Target, an AAA domain-containing protein from Actinomycetes: MITIVSGIPGAGKTTVSRLLADGWPRSVHLEGDRIGAEFIVRGLLQPGDEPVEESEAQLVLRRRNTALLADSFGSAGFEVVVDDVILWPGGLRLYLDLLPSRPIRFVVLAPQLDVVAQRDAGRSKHVFEQWRHLNDQLLRWTDQPGLRLDTSGLNAETTVRIIRQRWDEALIAS

Starting nanobody, numbered sequentially along the chain: QVQLQESGGGLVQAGGSLRLSCAASGSISRILVMGWYRQAPGKQREFVAISAPGFTYYAGSVKGRFTISRDNAKNTVYLQMNSLEPEDTAVYYCNVNTMVDSYWGQGTQVTVSA

Predicted starting complex, target first:
């Protein structure tokens, strides 16, 4: 079984994903944004970096590698939780195409932007404007499949409890 | 506005070949992933193939028979379909993804007779 946890940076994806995975006896947490950063020794580019062709290719490669790992662990009988920034249909489709394992669940953590800003006080204005842009992109995705949670007033443990209570709503492929 | 124009569908006997194409035009930002999907009557739309930066990927049922390719200068994706089987009968849809948007074609019918 595969569960994909999304949200803008600072939405609590990593903490929620780890706690969710901790609920099973054999489980894996894959941090999608770290796959490239942990292995690329030279030439790492972040999304948006120049040259754009290379930064985009690395983003796609990172998602491919994350999907391959998720499928491998899932095939070995582990419960897999993936966290990644997936804020539009094309990002999710790439995972669905590359990940043959079923069932797949999708959860988006969508706290209000001011809550995210408070959690990471001291971040630069440049970082906050990037998060604003990403949040606007998520808000435009009005037909997002799976489960979307406003976690503004929730700690990670309560968020996981709600995800489990609404587990069937998160199902996007079986 | 973005327009996707699919072509190349039709009727073919089992064992035959078809080549689909899909050209994206209009006010479209840089295309990241292009792909083909299909939907048989009464079934869910299913993945066929994608062309992404640095790789292609195929559904197991078509691997070795179908080949995806793209021409980035023309924003066009192709699907060469060989050794067609009646089970390949479906409406084939083009999908084009940028970093922020996803677009679908209207579909082209492929019919493979026994």
């Amino acid at each position: 079984m595969i569960t994909i946890v999304s949200g803008i940076p600072g939405a609590g994806k990593t903490t929620v994903s780890r706690l969710l995975a901790d609920g099973w006896p054999r489980s894996v947490h894959l941090e999608g944004d770290r796959i490239g950063a942990e292995f690329i020794v030279r030439g790492l580019l972040q999304p948006g970096d120049e040259p754009v062709e290379e930064s985009e290719a690395q983003l796609v490669l990172r998602r491919r590698n994350t999907a391959l790992l998720a499928d491998s662990f899932g095939s070995a009988g582990f419960e897999v939780v993936v966290d990644d920034v997936i804020l539009w249909p094309g990002g999710l489709r790439l995972y669905l195409d590359l990940l043959p394992s079923r069932p797949i669940r999708f959860v988006v953590l969508a706290p209000q932007l001011d809550v995210v800003a408070q959690r990471d006080a001291g971040r630069s204005k440049h970082v906050f404007e990037q998060w604003r842009h990403l949040n606007d992109q998520l808000l435009r995705w009005t037909d997002q499949p799976g489960l979307r949670l406003d976690t503004s007033g929730l700690n990670a443990e309560t968020t996981v409890r709600i995800i489990r209570q609404r587990w069937d709503e998160a199902l996007i492929a079986s | 506005q973005v327009q996707l124009q699919e072509s190349g569908g039709g009727l073919v006997q089992a064992g035959g070949s078809l080549r689909l194409s899909c050209a994206a035009s209009g006010s479209i930002s840089r295309i990241l992933v292009m792909g083909w999907y299909r939907q048989a009557p009464g079934k869910q739309r299913e993945f066929v193939a994608i062309s992404a930066p640095g790789f292609t990927y195929y559904a197991g049922s078509v691997k070795g028979r179908f080949t995806i390719s793209r021409d980035n200068a023309k924003n066009t994706v192709y699907l060469q379909m060989n050794s067609l089987e009646p089970e390949d009968t479906a409406v084939y849809y083009c999908n084009v993804n940028t970093m922020v948007d996803s677009y679908w074609g209207q579909g082209t019918q492929v019919t493979v007779s026994a």

All structures and outcomes here are computed predictions, not laboratory measurements.

## Variant 1

Y57H/N95I/V100H/D101Y sharply lowers computed binding relative to the template, the best design so far, which here is the starting nanobody. In the template, CDR2's Tyr57 lies against target Asp97 and Leu98, and CDR3's Val100 meets target Gln137, while binder Asn95 and Asp101 only graze the surface. The variant has no reliable pose, so the loss cannot be traced to one swap.

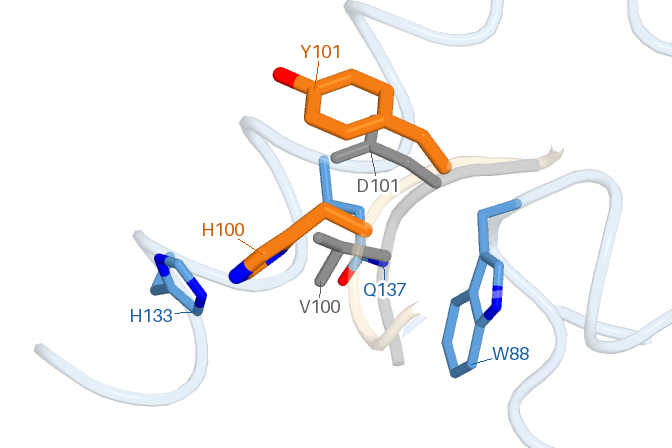
V100H/D101Y overlaid on the template's pose near target Trp88, His133 and Gln137, with old side chains gray, new ones orange and target residues blue. Dashes in these pictures mark polar contacts in a single prediction; only those that persist from model to model count as bonds in the text.

## Variant 2

I50V/F55N/N95L/S102G is expected to reduce affinity greatly, and its placement is uncertain. Binder Ile50, Asn95 and Ser102 make only glancing contacts in the template, but CDR2's Phe55 covers target Val60, Arg64 and Leu98. A small, polar asparagine probably covers that largely greasy patch poorly.

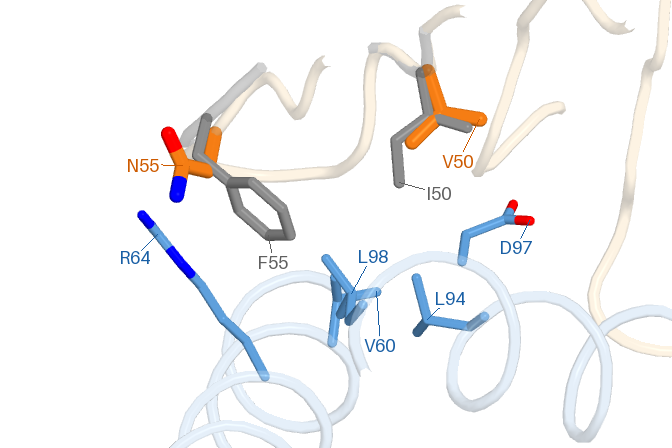
F55N/I50V overlaid on the template's pose near target Val60, Arg64, Leu94, Asp97 and Leu98.

## Variant 3

With R30G/Y57I/N97H, computed binding falls steeply and no dependable pose emerges. Glycine gives up the salt bridge from CDR1's Arg30 to target Glu56, isoleucine replaces the ring over target Asp97 and Leu98, and histidine adds bulk near target Gly90. Any of these could contribute.

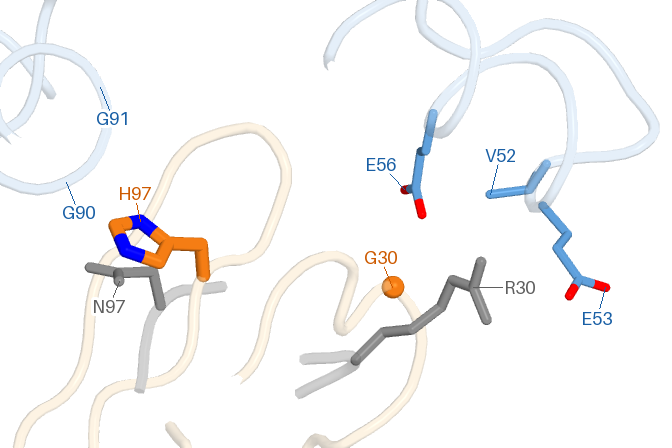
N97H/R30G with target Val52, Glu53, Glu56, Gly90 and Gly91.

## Variant 4

I50H/P53Y/F55D/N95E brings a large drop in predicted affinity, leaving the binder's position unresolved. Tyrosine needs much more room than CDR2's Pro53, which rests on target Ala57 and Val60. Binder Asp55 and Glu95 also add negative charge where the template faces target Leu98 and Arg93. Arginines on this face, Arg93 included, are evidently not enough to rescue the combination.

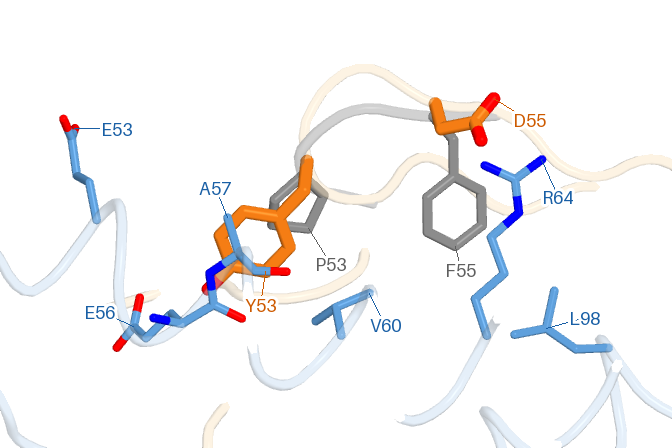
F55D/P53Y overlaid on the template's pose near target Glu53, Glu56, Ala57, Val60, Arg64 and Leu98.

## Variant 5

Computed binding goes far down for I50V/P53Y/F55V, which cannot be placed with confidence. These CDR2 swaps add no charge, so shape is the likelier problem. Binder Tyr53 may crowd the target helix, and Val55 may be too short to span target Val60, Arg64 and Leu98.

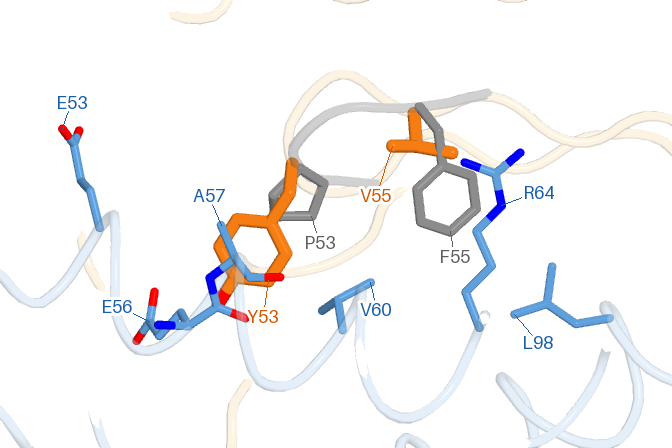
P53Y/F55V overlaid on the template's pose near target Glu53, Glu56, Ala57, Val60, Arg64 and Leu98.

## Variant 6

L32H/Y57R/V100P is expected to enhance affinity and becomes the template. Where CDR1's Leu32 only packed against target Glu56 and Val60, histidine hydrogen-bonds to Glu56. Binder Arg57 keeps tyrosine's contact with target Leu98 and bonds to the backbone of target Asp97. Binder Pro100 trades valine's contact with target Gln137 for a backbone-to-backbone bond with target Gly90.

Binder Tyr37 and Asn97 also gain hydrogen bonds, to target Arg93 and Gly90 respectively, though binder Pro53 loses its packing. The added polar pairing plausibly explains the gain, but no swap can be credited alone.

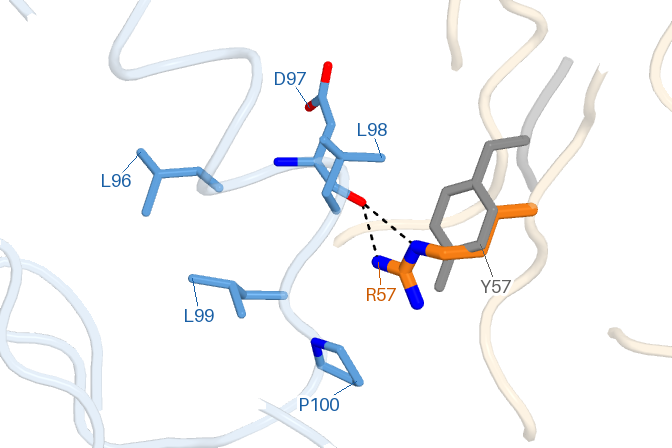
Y57R with target Leu96, Asp97, Leu98, Leu99 and Pro100.

## Variant 7

V33L/F55N/N97D/M99V is expected to reduce affinity severely, and yields no trustworthy pose. The binder again loses the Phe55 ring from target Arg64 and Leu98. In CDR3, aspartate cannot donate a side-chain hydrogen bond to the target Gly90 backbone as Asn97 can, and valine may not reach target Leu94 as Met99 does.

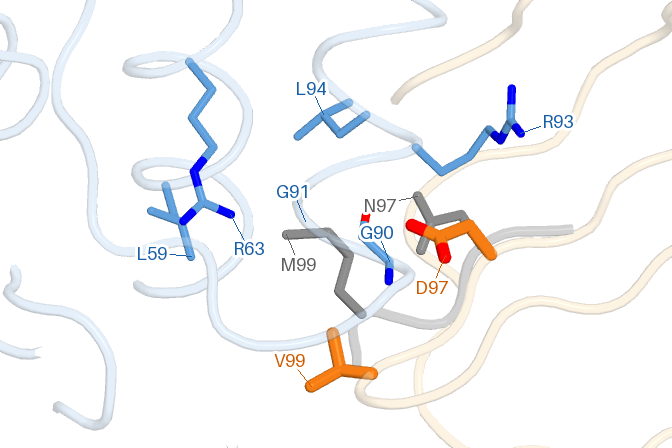
N97D/M99V overlaid on the template's pose near target Leu59, Arg63, Gly90, Gly91, Arg93 and Leu94.

## Variant 8

For F55M/N95S/S102M, computed binding goes down. Binder Met55 preserves the packing on target Arg64 and Leu98, and Met102 touches target Gly90 as well as Arg93, but the shorter Ser95 loses its contact with Arg93. Across the interface, binder Arg30 and His32 lose their salt bridge and hydrogen bond to target Glu56. That may account for the decline, though which swap causes it is unclear.

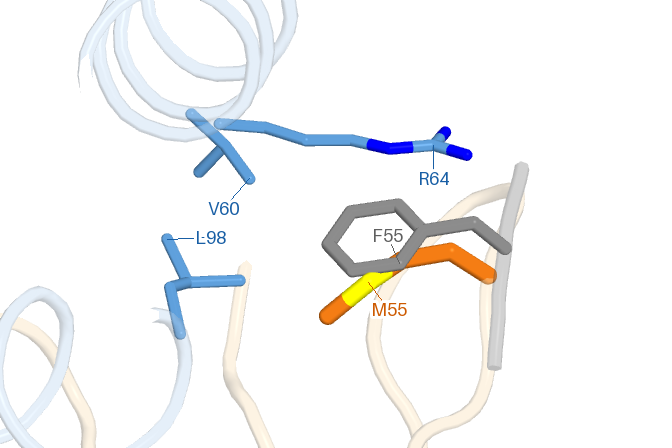
F55M with target Val60, Arg64 and Leu98.

## Variant 9

I50K/F55E/M99L/S102Y cuts predicted affinity heavily, with no settled pose. Binder Lys50 could in principle pair with target Asp97, and Glu55 with target Arg64. Both replace hydrophobic packing residues, however, and burying charges may cost more than such pairs return. The CDR3 swaps also reshape side chains that touch target Leu94 and Arg93.

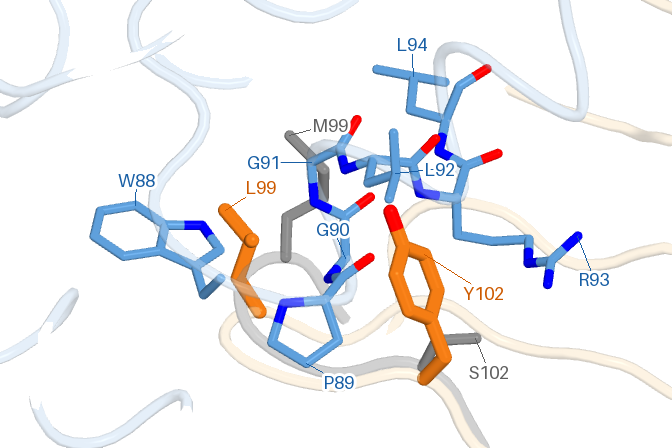
M99L/S102Y overlaid on the template's pose near target Trp88, Pro89, Gly90, Gly91, Leu92, Arg93 and Leu94.

## Variant 10

Under H32K/I50N/F55W/N95E, computed binding goes down a long way and the pose is uncertain. On paper, binder Lys32 suits target Glu56, Glu95 suits target Arg93, and Trp55 keeps a ring by target Leu98. The template's contacts do not readily explain the result, although Asn50 removes a hydrophobic side chain beside target Asp97.

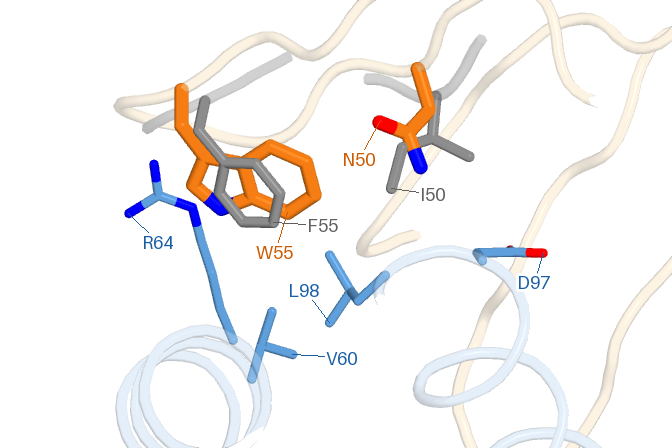
F55W/I50N with target Val60, Arg64, Asp97 and Leu98.

## Variant 11

Y58E/M99R raises computed binding and takes over as the template. CDR2 position 58 has no stable target contact before or after. In CDR3, Met99 touched target Leu94, whereas arginine lies against target Trp88, whose ring suits a long, cationic side chain.

The pose shifts, bringing binder Tyr37, Ile50 and Ala52 against target Asp97, Leu94 and Val60, respectively, while binder Tyr37 and Arg57 each lose a hydrogen bond. Arg99 is the likelier driver, but an indirect effect of Glu58 is possible.

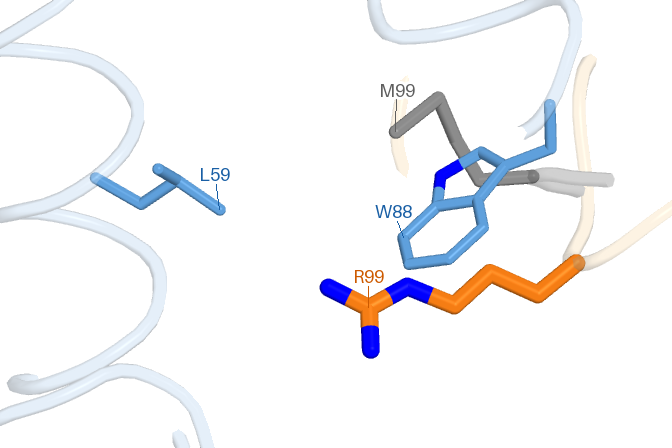
M99R with target Leu59 and Trp88, the previous binder overlaid on the variant's pose.

## Variant 12

R30S/M34Y/P53G/N97L is expected to enhance affinity, and these swaps are carried forward. CDR3's Leu97 extends asparagine's contact with target Gly90 to Trp88 and Leu94, a good match for a hydrophobic side chain. Binder Gly53 exchanges proline's packing on the target helix for a backbone hydrogen bond to target Arg64. Binder position 34 has no steady contact either way.

Binder Ser30 gives up the salt bridge to target Glu56, but in the shifted pose binder Arg99 supplies one. Binder His32 now bonds to the target Glu53 backbone and packs against Ala57 and Val60. The gain probably reflects this reseating as a whole.

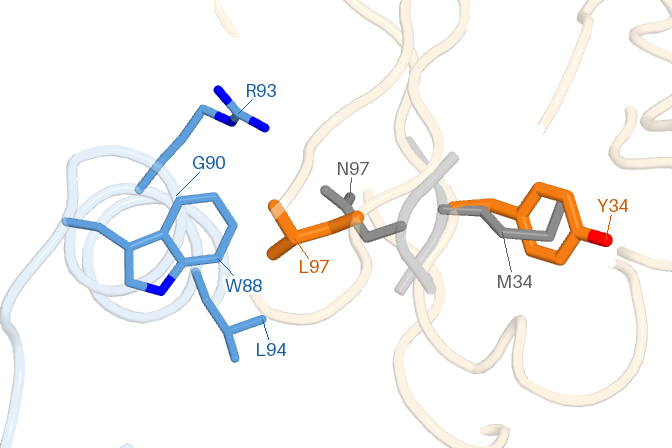
N97L/M34Y with target Trp88, Gly90, Arg93 and Leu94, the previous binder overlaid on the variant's pose.

## Variant 13

G53P/R99M, which restores two starting residues, is expected to reduce affinity sharply. Binder Pro53 loses glycine's backbone bond to target Arg64 and makes no lasting contact. Binder Met99 still reaches target Glu56 and Leu59 but cannot form arginine's salt bridge. Binder His32 also leaves target Val60, and Phe55 leaves target Leu68. This pose appears to depend on Gly53, Arg99 or both.

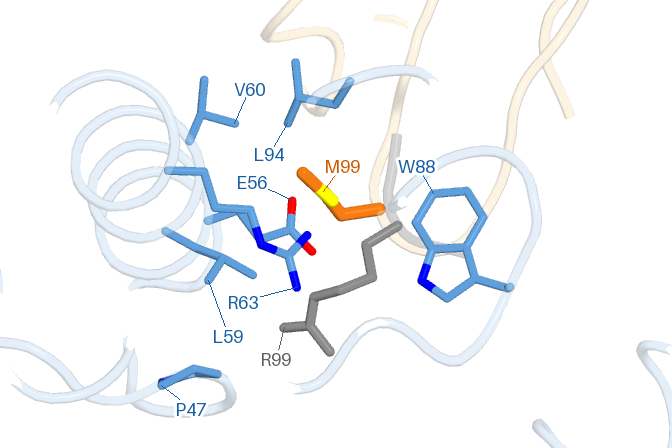
R99M with target Pro47, Glu56, Leu59, Val60, Arg63, Trp88 and Leu94.

## Variant 14

Computed binding drops markedly with F55L/R57P/N95F/R99H, and no convincing pose is found. Binder Pro57 and Phe95 lack the polar groups with which the template bonds to the target Asp97 backbone and Arg93. His99, shorter and mostly neutral, is a poor substitute in the salt bridge to target Glu56, and Leu55 offers less surface than phenylalanine. These losses may add up.

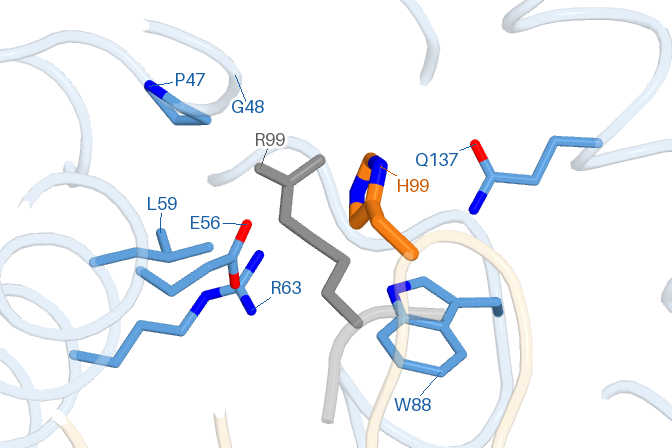
R99H with target Pro47, Gly48, Glu56, Leu59, Arg63, Trp88 and Gln137.

## Variant 15

S29R/V33R/Y34M/L97N is expected to reduce affinity by a wide margin, and its pose is unreliable. Binder Arg33 puts a large charged group where valine packs against target Val60 and Leu94, while Asn97 removes leucine's hydrophobic cover from target Trp88 and Leu94. These seem likelier causes than the swaps at binder positions 29 and 34, which have little or no target contact.

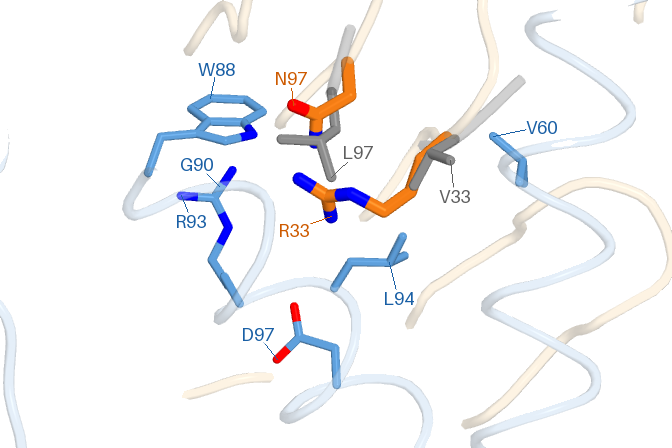
V33R/L97N overlaid on the template's pose near target Val60, Trp88, Gly90, Arg93, Leu94 and Asp97.

## What the target wants

Variant 12 is the best design overall, with a confidently modelled interface and far better computed binding than the start. It carries R30S/L32H/M34Y/P53G/Y57R/Y58E/N97L/M99R/V100P.

Final sequence: QVQLQESGGGLVQAGGSLRLSCAASGSISSIHVYGWYRQAPGKQREFVAISAGGFTREAGSVKGRFTISRDNAKNTVYLQMNSLEPEDTAVYYCNVLTRPDSYWGQGTQVTVSA

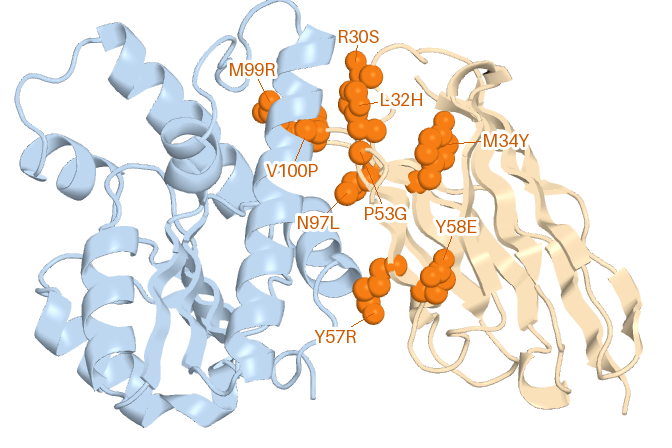
The whole final complex, with the target pale blue, the binder pale orange and side chains that differ from the start as orange spheres.

The predictions favor hydrophobic cover for target Val60, Leu68, Trp88, Leu94 and Leu98, supplied by binder Val33, Ile50, Phe55 and Leu97. Around this, they favor well-placed polar partners: binder Arg99 for target Glu56, His32 and Arg57 for the target backbone at Glu53 and Asp97, and Asn95 and Ser102 for target Arg93. Glycine at binder position 53 offers its backbone to target Arg64, and framework Tyr37 and Phe47 pack against target Asp97, with Tyr37 also hydrogen-bonding to it.

The predictions disfavor charged or small polar residues at the hydrophobic positions, bulk at binder position 53, and leaving target Glu56 without a partner. Every variant that replaces binder Ile50, Phe55 or Asn95 lowers computed binding. Since no swap is tested alone, these preferences are inferences from combinations.